# Reading a nanobody interface with a Fido domain protein, swap by swap

The target is a Fido domain-containing protein, possibly just one domain of it.

Target sequence: MTVFYLTAEEVLTIADHACDDMQVAVRDIGLLESAVARPAASMFGEEAYADLFDKAAALMQSLAVNHPFLDGNKRTAWLSTMVFLRINGIELRPDIDAAEHLIISVATGDVEEIKVIAEGLRRLR

The site is mostly helical, with adjoining loops, and offers both charged and nonpolar side chains. The binder is a nanobody that meets it mainly through the CDR1 and CDR3 loops.

Starting nanobody: QVQLVESGGGLVQAGGSLRLSCAVSGRTLSRAALGWFRQAPGKEREFVATIEWSDGSTLYADSVKGRFTISRDTAKNMVFLQMNSLKIEDTALYYCAVGVIIRLSRGIILLIPFYWGQGTQVTVSS

Co-folded model of the target and the binder:
């Protein structure tokens, strides 16, 4: 019932893995904190993203589009999404090509609606 | 990118031993973790063991501790799973996987696979 959220510090750890042998370089810490906070966002006491996959989609979109790092934003967005779902009991087992297509579509803005992104993630189960 | 080929599966009697091998090709081994998962019929795929490529650190599922040993040969780009004291419940399709180990601040350690092999069958008979 309780949703476990990633912290900005945890996303930085994930970004380090996503950048392989390169150092993580934060471009804008405020955009990172904003992206990390989005899944738990509420307005007037009501959650903006109630469904777990909507939360995952919001996280992925914000990291990929807000560009909080100098490099590795797409890979960090994808890996953070996988980790977020895993700590909440969901293991994605994606076709690698389908996963890449989804994250690129989100990063370019070709897919913008949270419900559409969430459905894309559901298909990767 | 990365290809994984498992071998060494087969039929073995309970109490016996078997050694699985996984040949890894492609790049991305500098920070990679390699591991084994297994899936019994009608059950979810479950983690078995992982080894960090860079320093050889290992992590095991509780159900296999003391019986299974994961190891690596960096020169040959191979990962091995030595399975001793096999039990009927170890019967499963065993998958080699490569990914990353993520250590969260809450003491949670996760192997997140990016690539999977096709699997090798291990069948333990009574």

All structures and outcomes here are computer predictions, and none has been measured. Numbering runs sequentially along each chain and follows no antibody scheme. Every swap is in the binder, and each round is made on and compared with the baseline, the best design so far.

## Round 1: I101→P + I112→F

In CDR3, the backbone of I101 hydrogen-bonds to target H17, while I112 nestles against target L79, M82, V83 and R86. What do proline and phenylalanine do here?

Prediction: The modelled interaction gets far weaker, and the starting design stays. No reliable pose emerges. Proline may distort the loop or phenylalanine may crowd the helix, but their effects cannot be separated.

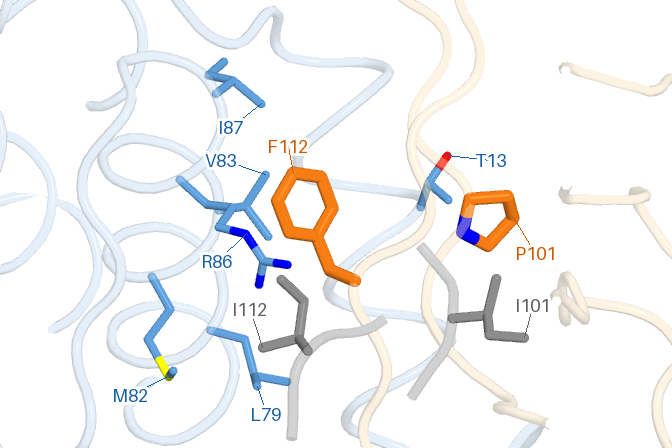
I112→F and I101→P with target T13, L79, M82, V83, R86 and I87; old side chains are gray, new ones orange and target residues blue. These views use one predicted model apiece and draw its polar contacts as dashes; only those that persist from model to model count as bonds in the text.

## Round 2: V100→I + I102→L + I112→L + F114→Q

V100 and F114 rest on target L79, I102 on target H17 and V83, and I112 on the patch around target M82. How do three conservative swaps and a polar one fare?

Prediction: This variant is predicted to bind more weakly and is dropped. I100 adds target H17 and L102 trades V83 for I14, but L112 keeps only V83 and Q114 hardly reaches the surface. Poorer coverage of the nonpolar patch is a plausible cause.

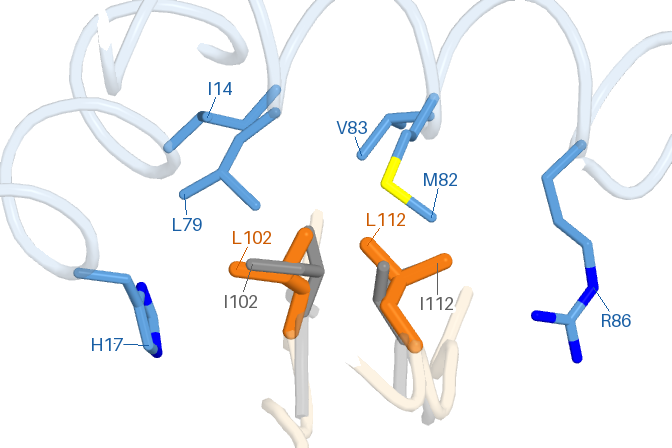
I102→L and I112→L with target I14, H17, L79, M82, V83 and R86.

## Round 3: L111→F

L111 in CDR3 holds target R86 through a backbone hydrogen bond. Does an aromatic side chain matter here?

Prediction: The swap is expected to help and enters the baseline. The backbone bond persists, while binder S30 loses its hydrogen bond to target D20. These contacts do not explain the gain.

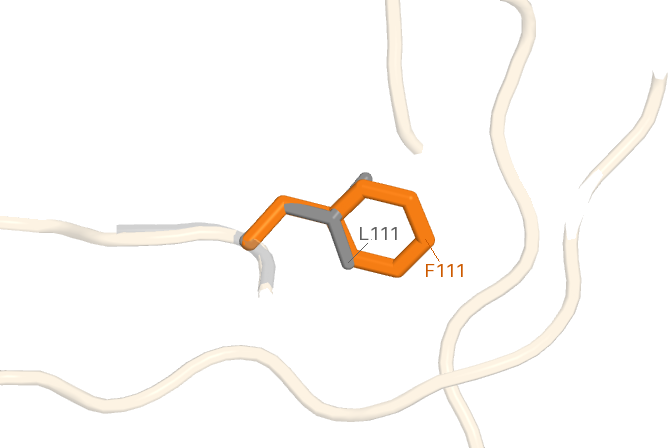
L111→F, with no target residue near enough to draw.

## Round 4: L29→K + R31→K + L34→V + V100→T

In CDR1, R31 forms a salt bridge with target D16, and L29 and L34 have no lasting contact. V100 now only grazes target H17. What follows from changing all four?

Prediction: The modelled interaction gets stronger, and all four carry forward. T100 hydrogen-bonds to H17, K31 lies against D16 and H17, and binder S30 regains target D20. K29 brushes target A18, and V34 makes no steady contact. A better polar match around H17 may contribute, though no swap is isolated.

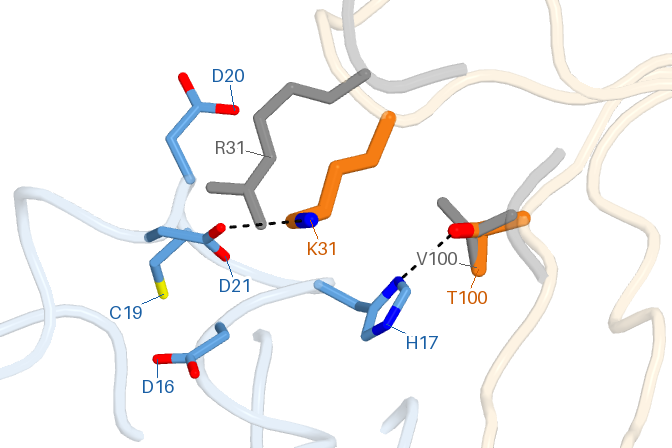
R31→K and V100→T with target D16, H17, D20 and D21.

## Round 5: L110→Q

L110 in CDR3 leans on target R86. How does a polar amide compare beside that arginine?

Prediction: The design is predicted to bind far more weakly, so leucine stays. Q110 hydrogen-bonds to R86 and meets target I87, but binder L104 loses target V83. Leucine's shape probably suits the arginine's hydrocarbon stem, and a hydrogen bond that competes with water may repay little.

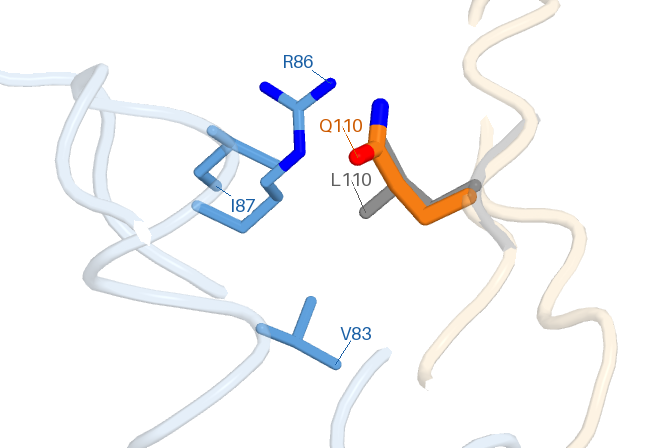
L110→Q with target V83, R86 and I87.

## Round 6: I102→L + S105→G + L110→E + I112→F

I102 contacts target I14, H17 and L79, and S105 skims target E9 and E10. L110 and I112 share target R86, with I112 also covering L79, M82 and V83. Where does this combination lead?

Prediction: The modelled interaction gets much weaker, and the baseline stands. The pose shifts: L102 keeps its partners and E110 forms a salt bridge with R86, but G105 loses touch and F112 retains only L79 and M82. The bulky ring may displace the loop, although any of the swaps could contribute.

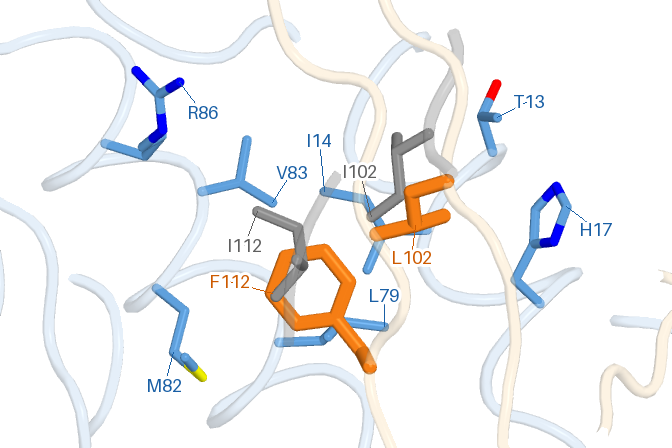
I102→L and I112→F with target I14, H17, L79, M82, V83 and R86.

## Round 7: R103→G + Y115→F

In CDR3, R103 has only glancing contact with target T13, and Y115 sits against target I96. What happens without the arginine side chain and the tyrosine hydroxyl?

Prediction: The pair is expected to hurt and is set aside. Both positions keep their contacts, but binder K31 leaves target D16 and H17, and binder R106 loses its hydrogen bond to the backbone of target Y5. Glycine's flexibility could be unsettling the loop.

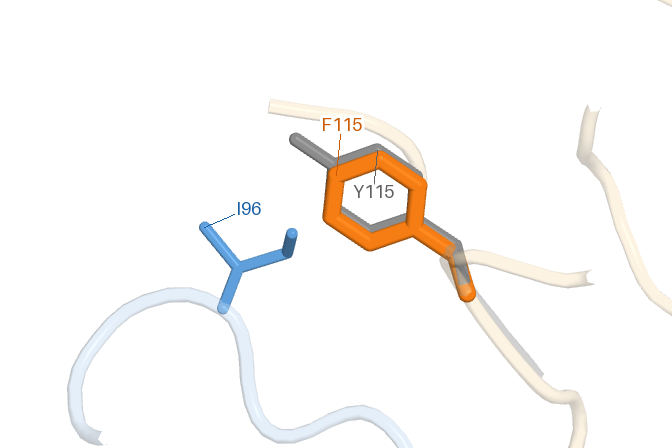
Y115→F with target I96.

## Round 8: Y115→F

The baseline still has Y115 against target I96. What does removing only its hydroxyl do?

Prediction: The modelled interaction is about unchanged, and tyrosine stays. F115 also rests on I96, so the ring seems sufficient. This points to R103→G as the likely liability in the previous round.

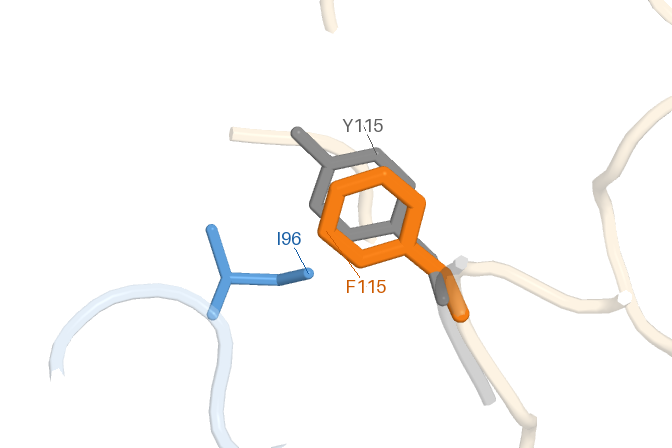
Y115→F beside target I96.

## Round 9: L110→E + F114→L

L110 lies along target R86, and F114 covers target L79. How do a negative charge and a smaller nonpolar side chain perform?

Prediction: Predicted binding is far weaker, and neither swap is kept. E110 makes a salt bridge with R86, but L114 scarcely reaches L79. Binder I102 loses L79, and binder K31 loses target D16 and H17. The charge pair apparently cannot offset the lost packing.

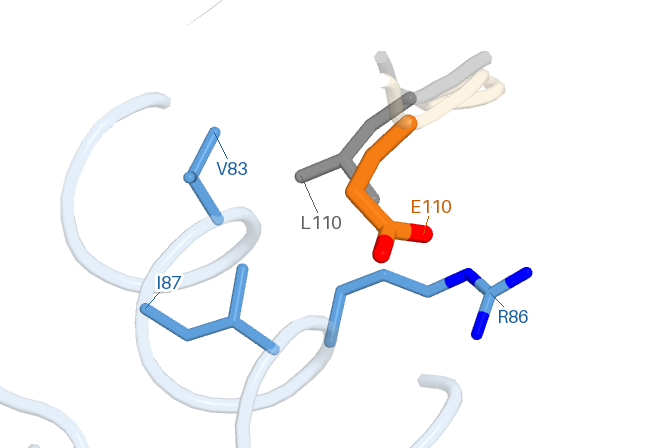
L110→E with target V83, R86 and I87.

## Round 10: I102→V

I102 fits among target I14, H17 and L79. What is the effect of trimming it by one carbon?

Prediction: The trim is expected to hurt, so isoleucine remains. V102 touches target H17 and V83 but gives up I14 and L79. Isoleucine's reach probably helps it span these two helical stretches.

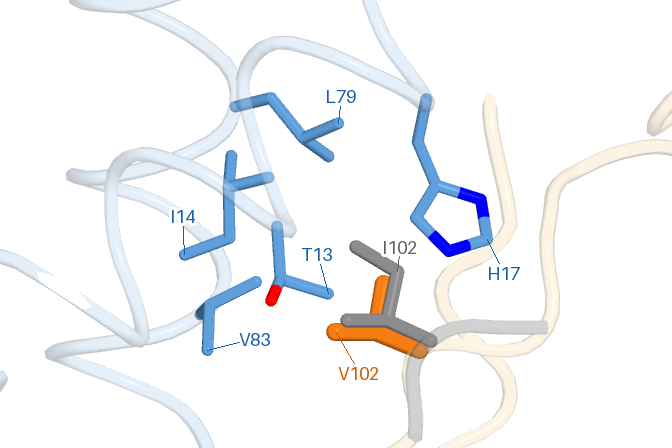
I102→V with target T13, I14, H17, L79 and V83.

## Round 11: L110→I + F111→W + P113→K + F114→L

L110's side chain and F111's backbone engage target R86. P113 lightly brushes target M82, R86 and E91, and F114 meets target L79. How does this rebuilt stretch of CDR3 behave?

Prediction: The modelled interaction gets weaker, leaving the baseline in place. I110 adds target V83 and I87, and W111 keeps the backbone bond. K113 forms a salt bridge with E91 but sits near the positive R86, while L114 loses L79. Repulsion and lost aromatic packing may outweigh the additions.

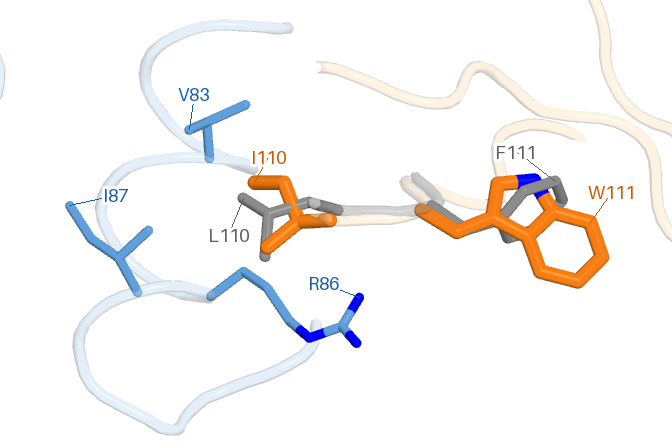
L110→I and F111→W with target V83, R86 and I87.

## Round 12: L110→H + I112→T

Both old residues press on target R86, and I112 extends over target L79, M82 and V83. What do histidine and threonine make of this surface?

Prediction: The variant is predicted to bind much more weakly and is discarded. Its pose is too uncertain to read contacts from. Polar groups plausibly make poor partners for this greasy patch.

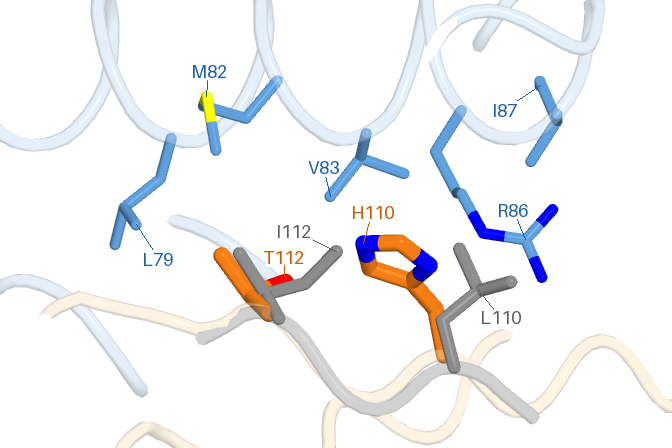
I112→T and L110→H with target L79, M82, V83, R86 and I87.

## Round 13: T28→L + I101→V

T28 in CDR1 has no stable target contact, and I101 bonds to target H17 through its backbone. Does this pair shift the balance?

Prediction: The design is predicted to bind more tightly and becomes the baseline. L28 finds no steady partner and V101 only grazes H17, but binder T100 now packs against H17 and the backbone of binder K31 bonds to target D20. The benefit may come indirectly, through neighbors settling into place.

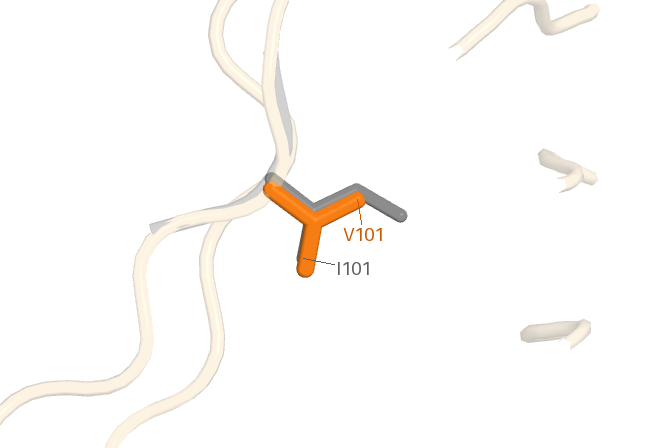
I101→V, with no target residue close enough to show.

## Round 14: I102→P

I102 still bridges target I14, H17 and L79. What does proline's rigid ring do there?

Prediction: The modelled interaction gets weaker, and isoleucine is retained. P102 holds only H17. As with valine, shorter reach is a likely cause, perhaps compounded by backbone strain.

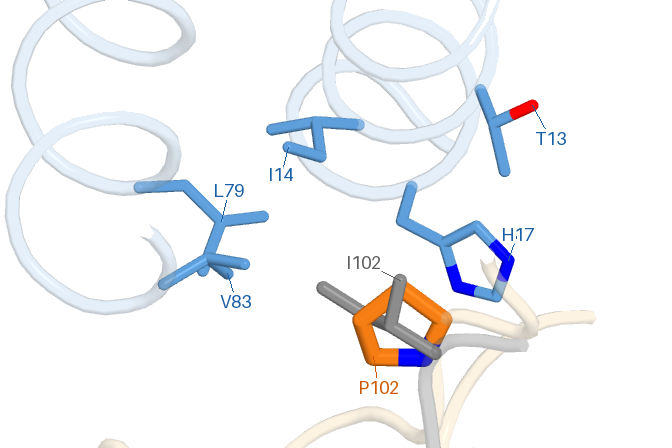
I102→P with target T13, I14, H17, L79 and V83.

## Round 15: S105→T

S105 in CDR3 now hydrogen-bonds to target E10. What does an extra methyl group bring?

Prediction: Expected binding stays about level, so serine remains. T105 preserves the bond and adds packing against target E9 and E10. A methyl group probably gains little beside these charged residues.

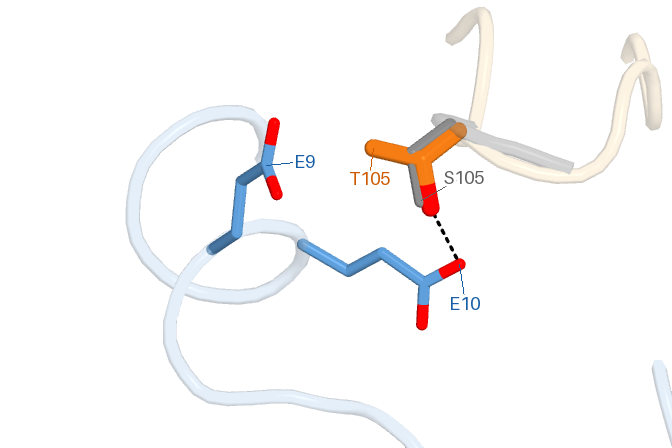
S105→T with target E9 and E10.

## Round 16: K29→F + K31→R + V34→M + F111→L

K29 touches target D20 near the like-charged target R75, and K31 lies across target D16, H17 and D20. V34 has no steady contact, while F111 bonds to target R86 through its backbone. How do two new residues and two reversions fare?

Prediction: Together they are expected to hurt greatly, and none is kept. R31 restores the D16 salt bridge and binder V101 gains a backbone bond to H17, but the lysine's broad contact at 31 disappears and F29 just skims D20. M34 and L111 mirror their predecessors' contacts. Undoing the swap from round 3 probably accounts for part of the loss.

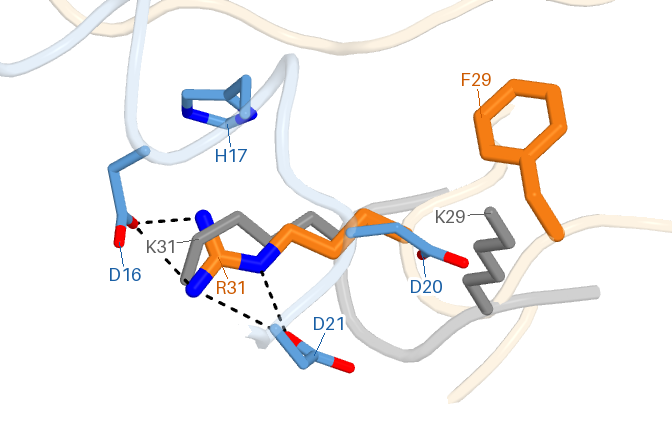
K31→R and K29→F with target D16, H17, D20 and D21.

## Round 17: K29→S + V34→I + T100→V + I109→T

K29 rests on target D20, and T100 both packs against and hydrogen-bonds to target H17. V34 and I109 lack lasting contacts. What comes of these four swaps?

Prediction: This design is predicted to bind more weakly, and the baseline holds. S29 keeps D20, and I34 and T109 remain unengaged. V100 touches H17 and target L79 without the hydrogen bond, although binder V101 gains a backbone bond to H17. Binder K31 loses H17 and its bond to D20, so a disturbed polar network may be responsible.

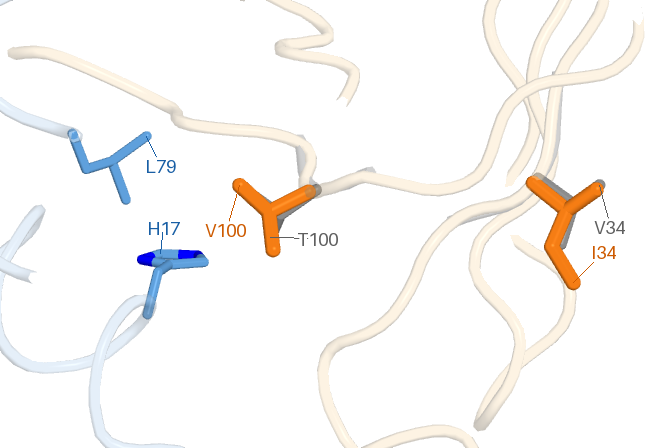
T100→V and V34→I with target H17 and L79.

## Round 18: A32→V + L104→Q + S105→I + L110→M

A32 in CDR1 brushes target D20. L104 lies on target E10 and V83, S105 bonds to E10, and L110 meets target R86. What happens when polar and nonpolar character trade places at 104 and 105, alongside the other two swaps?

Prediction: The modelled interaction gets far weaker, and the swaps are dropped. In a shifted pose, V32 and Q104 have no steady contact, I105 meets target E10, T13 and V83, and M110 meets V83 and R86. Binder K31 loses its packing against target D16 and H17. Isoleucine may be taking over leucine 104's seat and pulling the loop out of register.

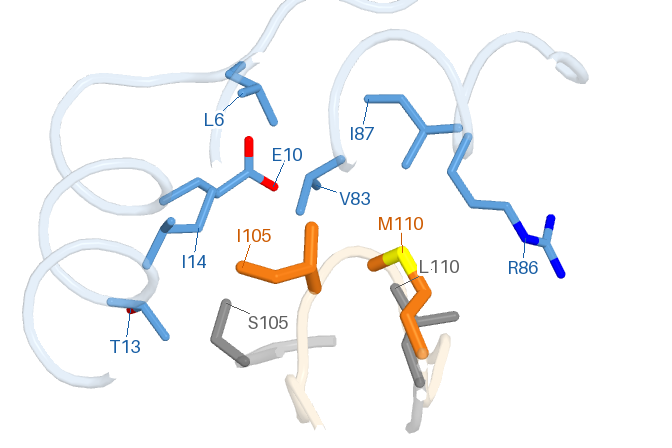
S105→I and L110→M, with the old binder laid onto the new pose, near target E10, T13, V83, R86 and I87.

## What the predictions favor

The best design is the baseline from round 13, predicted to bind far more tightly than the start, with a confidently modelled interface. It carries T28→L + L29→K + R31→K + L34→V + V100→T + I101→V + L111→F.

Final nanobody: QVQLVESGGGLVQAGGSLRLSCAVSGRLKSKAAVGWFRQAPGKEREFVATIEWSDGSTLYADSVKGRFTISRDTAKNMVFLQMNSLKIEDTALYYCAVGTVIRLSRGIILFIPFYWGQGTQVTVSS

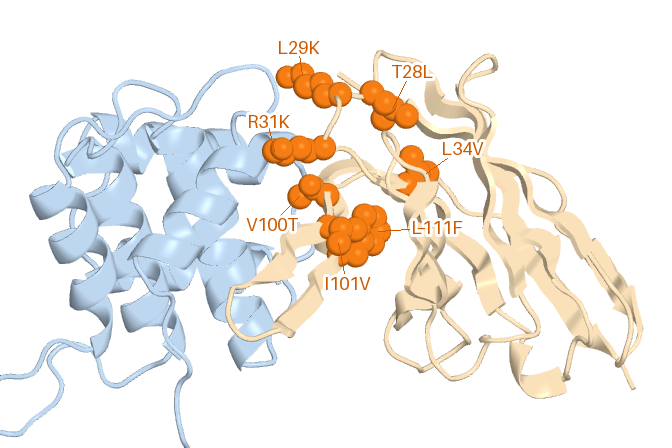
The whole final complex, with the target pale blue, the binder pale orange and side chains that differ from the start as orange spheres.

The predictions favor closely fitting nonpolar CDR3 side chains on the target's helices. Binder I102 spans target I14, H17 and L79, while binder I112 covers target L79, M82, V83 and R86. Around them, leucines at 104 and 110 meet target V83 and R86, respectively, and aromatic rings at 114 and 115 meet target L79 and I96. Phenylalanine is preferred to leucine at 111, for reasons the contacts leave open.

The polar edges pair binder T100 with target H17, binder K29, S30 and K31 with the region around target D20, and binder R106 and a small hydroxyl side chain at 105 with target E10. The evidence for K29, K31 and T100 comes only from grouped swaps.

The predictions argue against shortening I102, making 110 polar and, probably, placing glycine at 103. Every design that replaces I112 or F114 also has weaker predicted binding, though always with other swaps present. On this target, a new salt bridge or hydrogen bond appears to be a poor trade for well-fitted packing.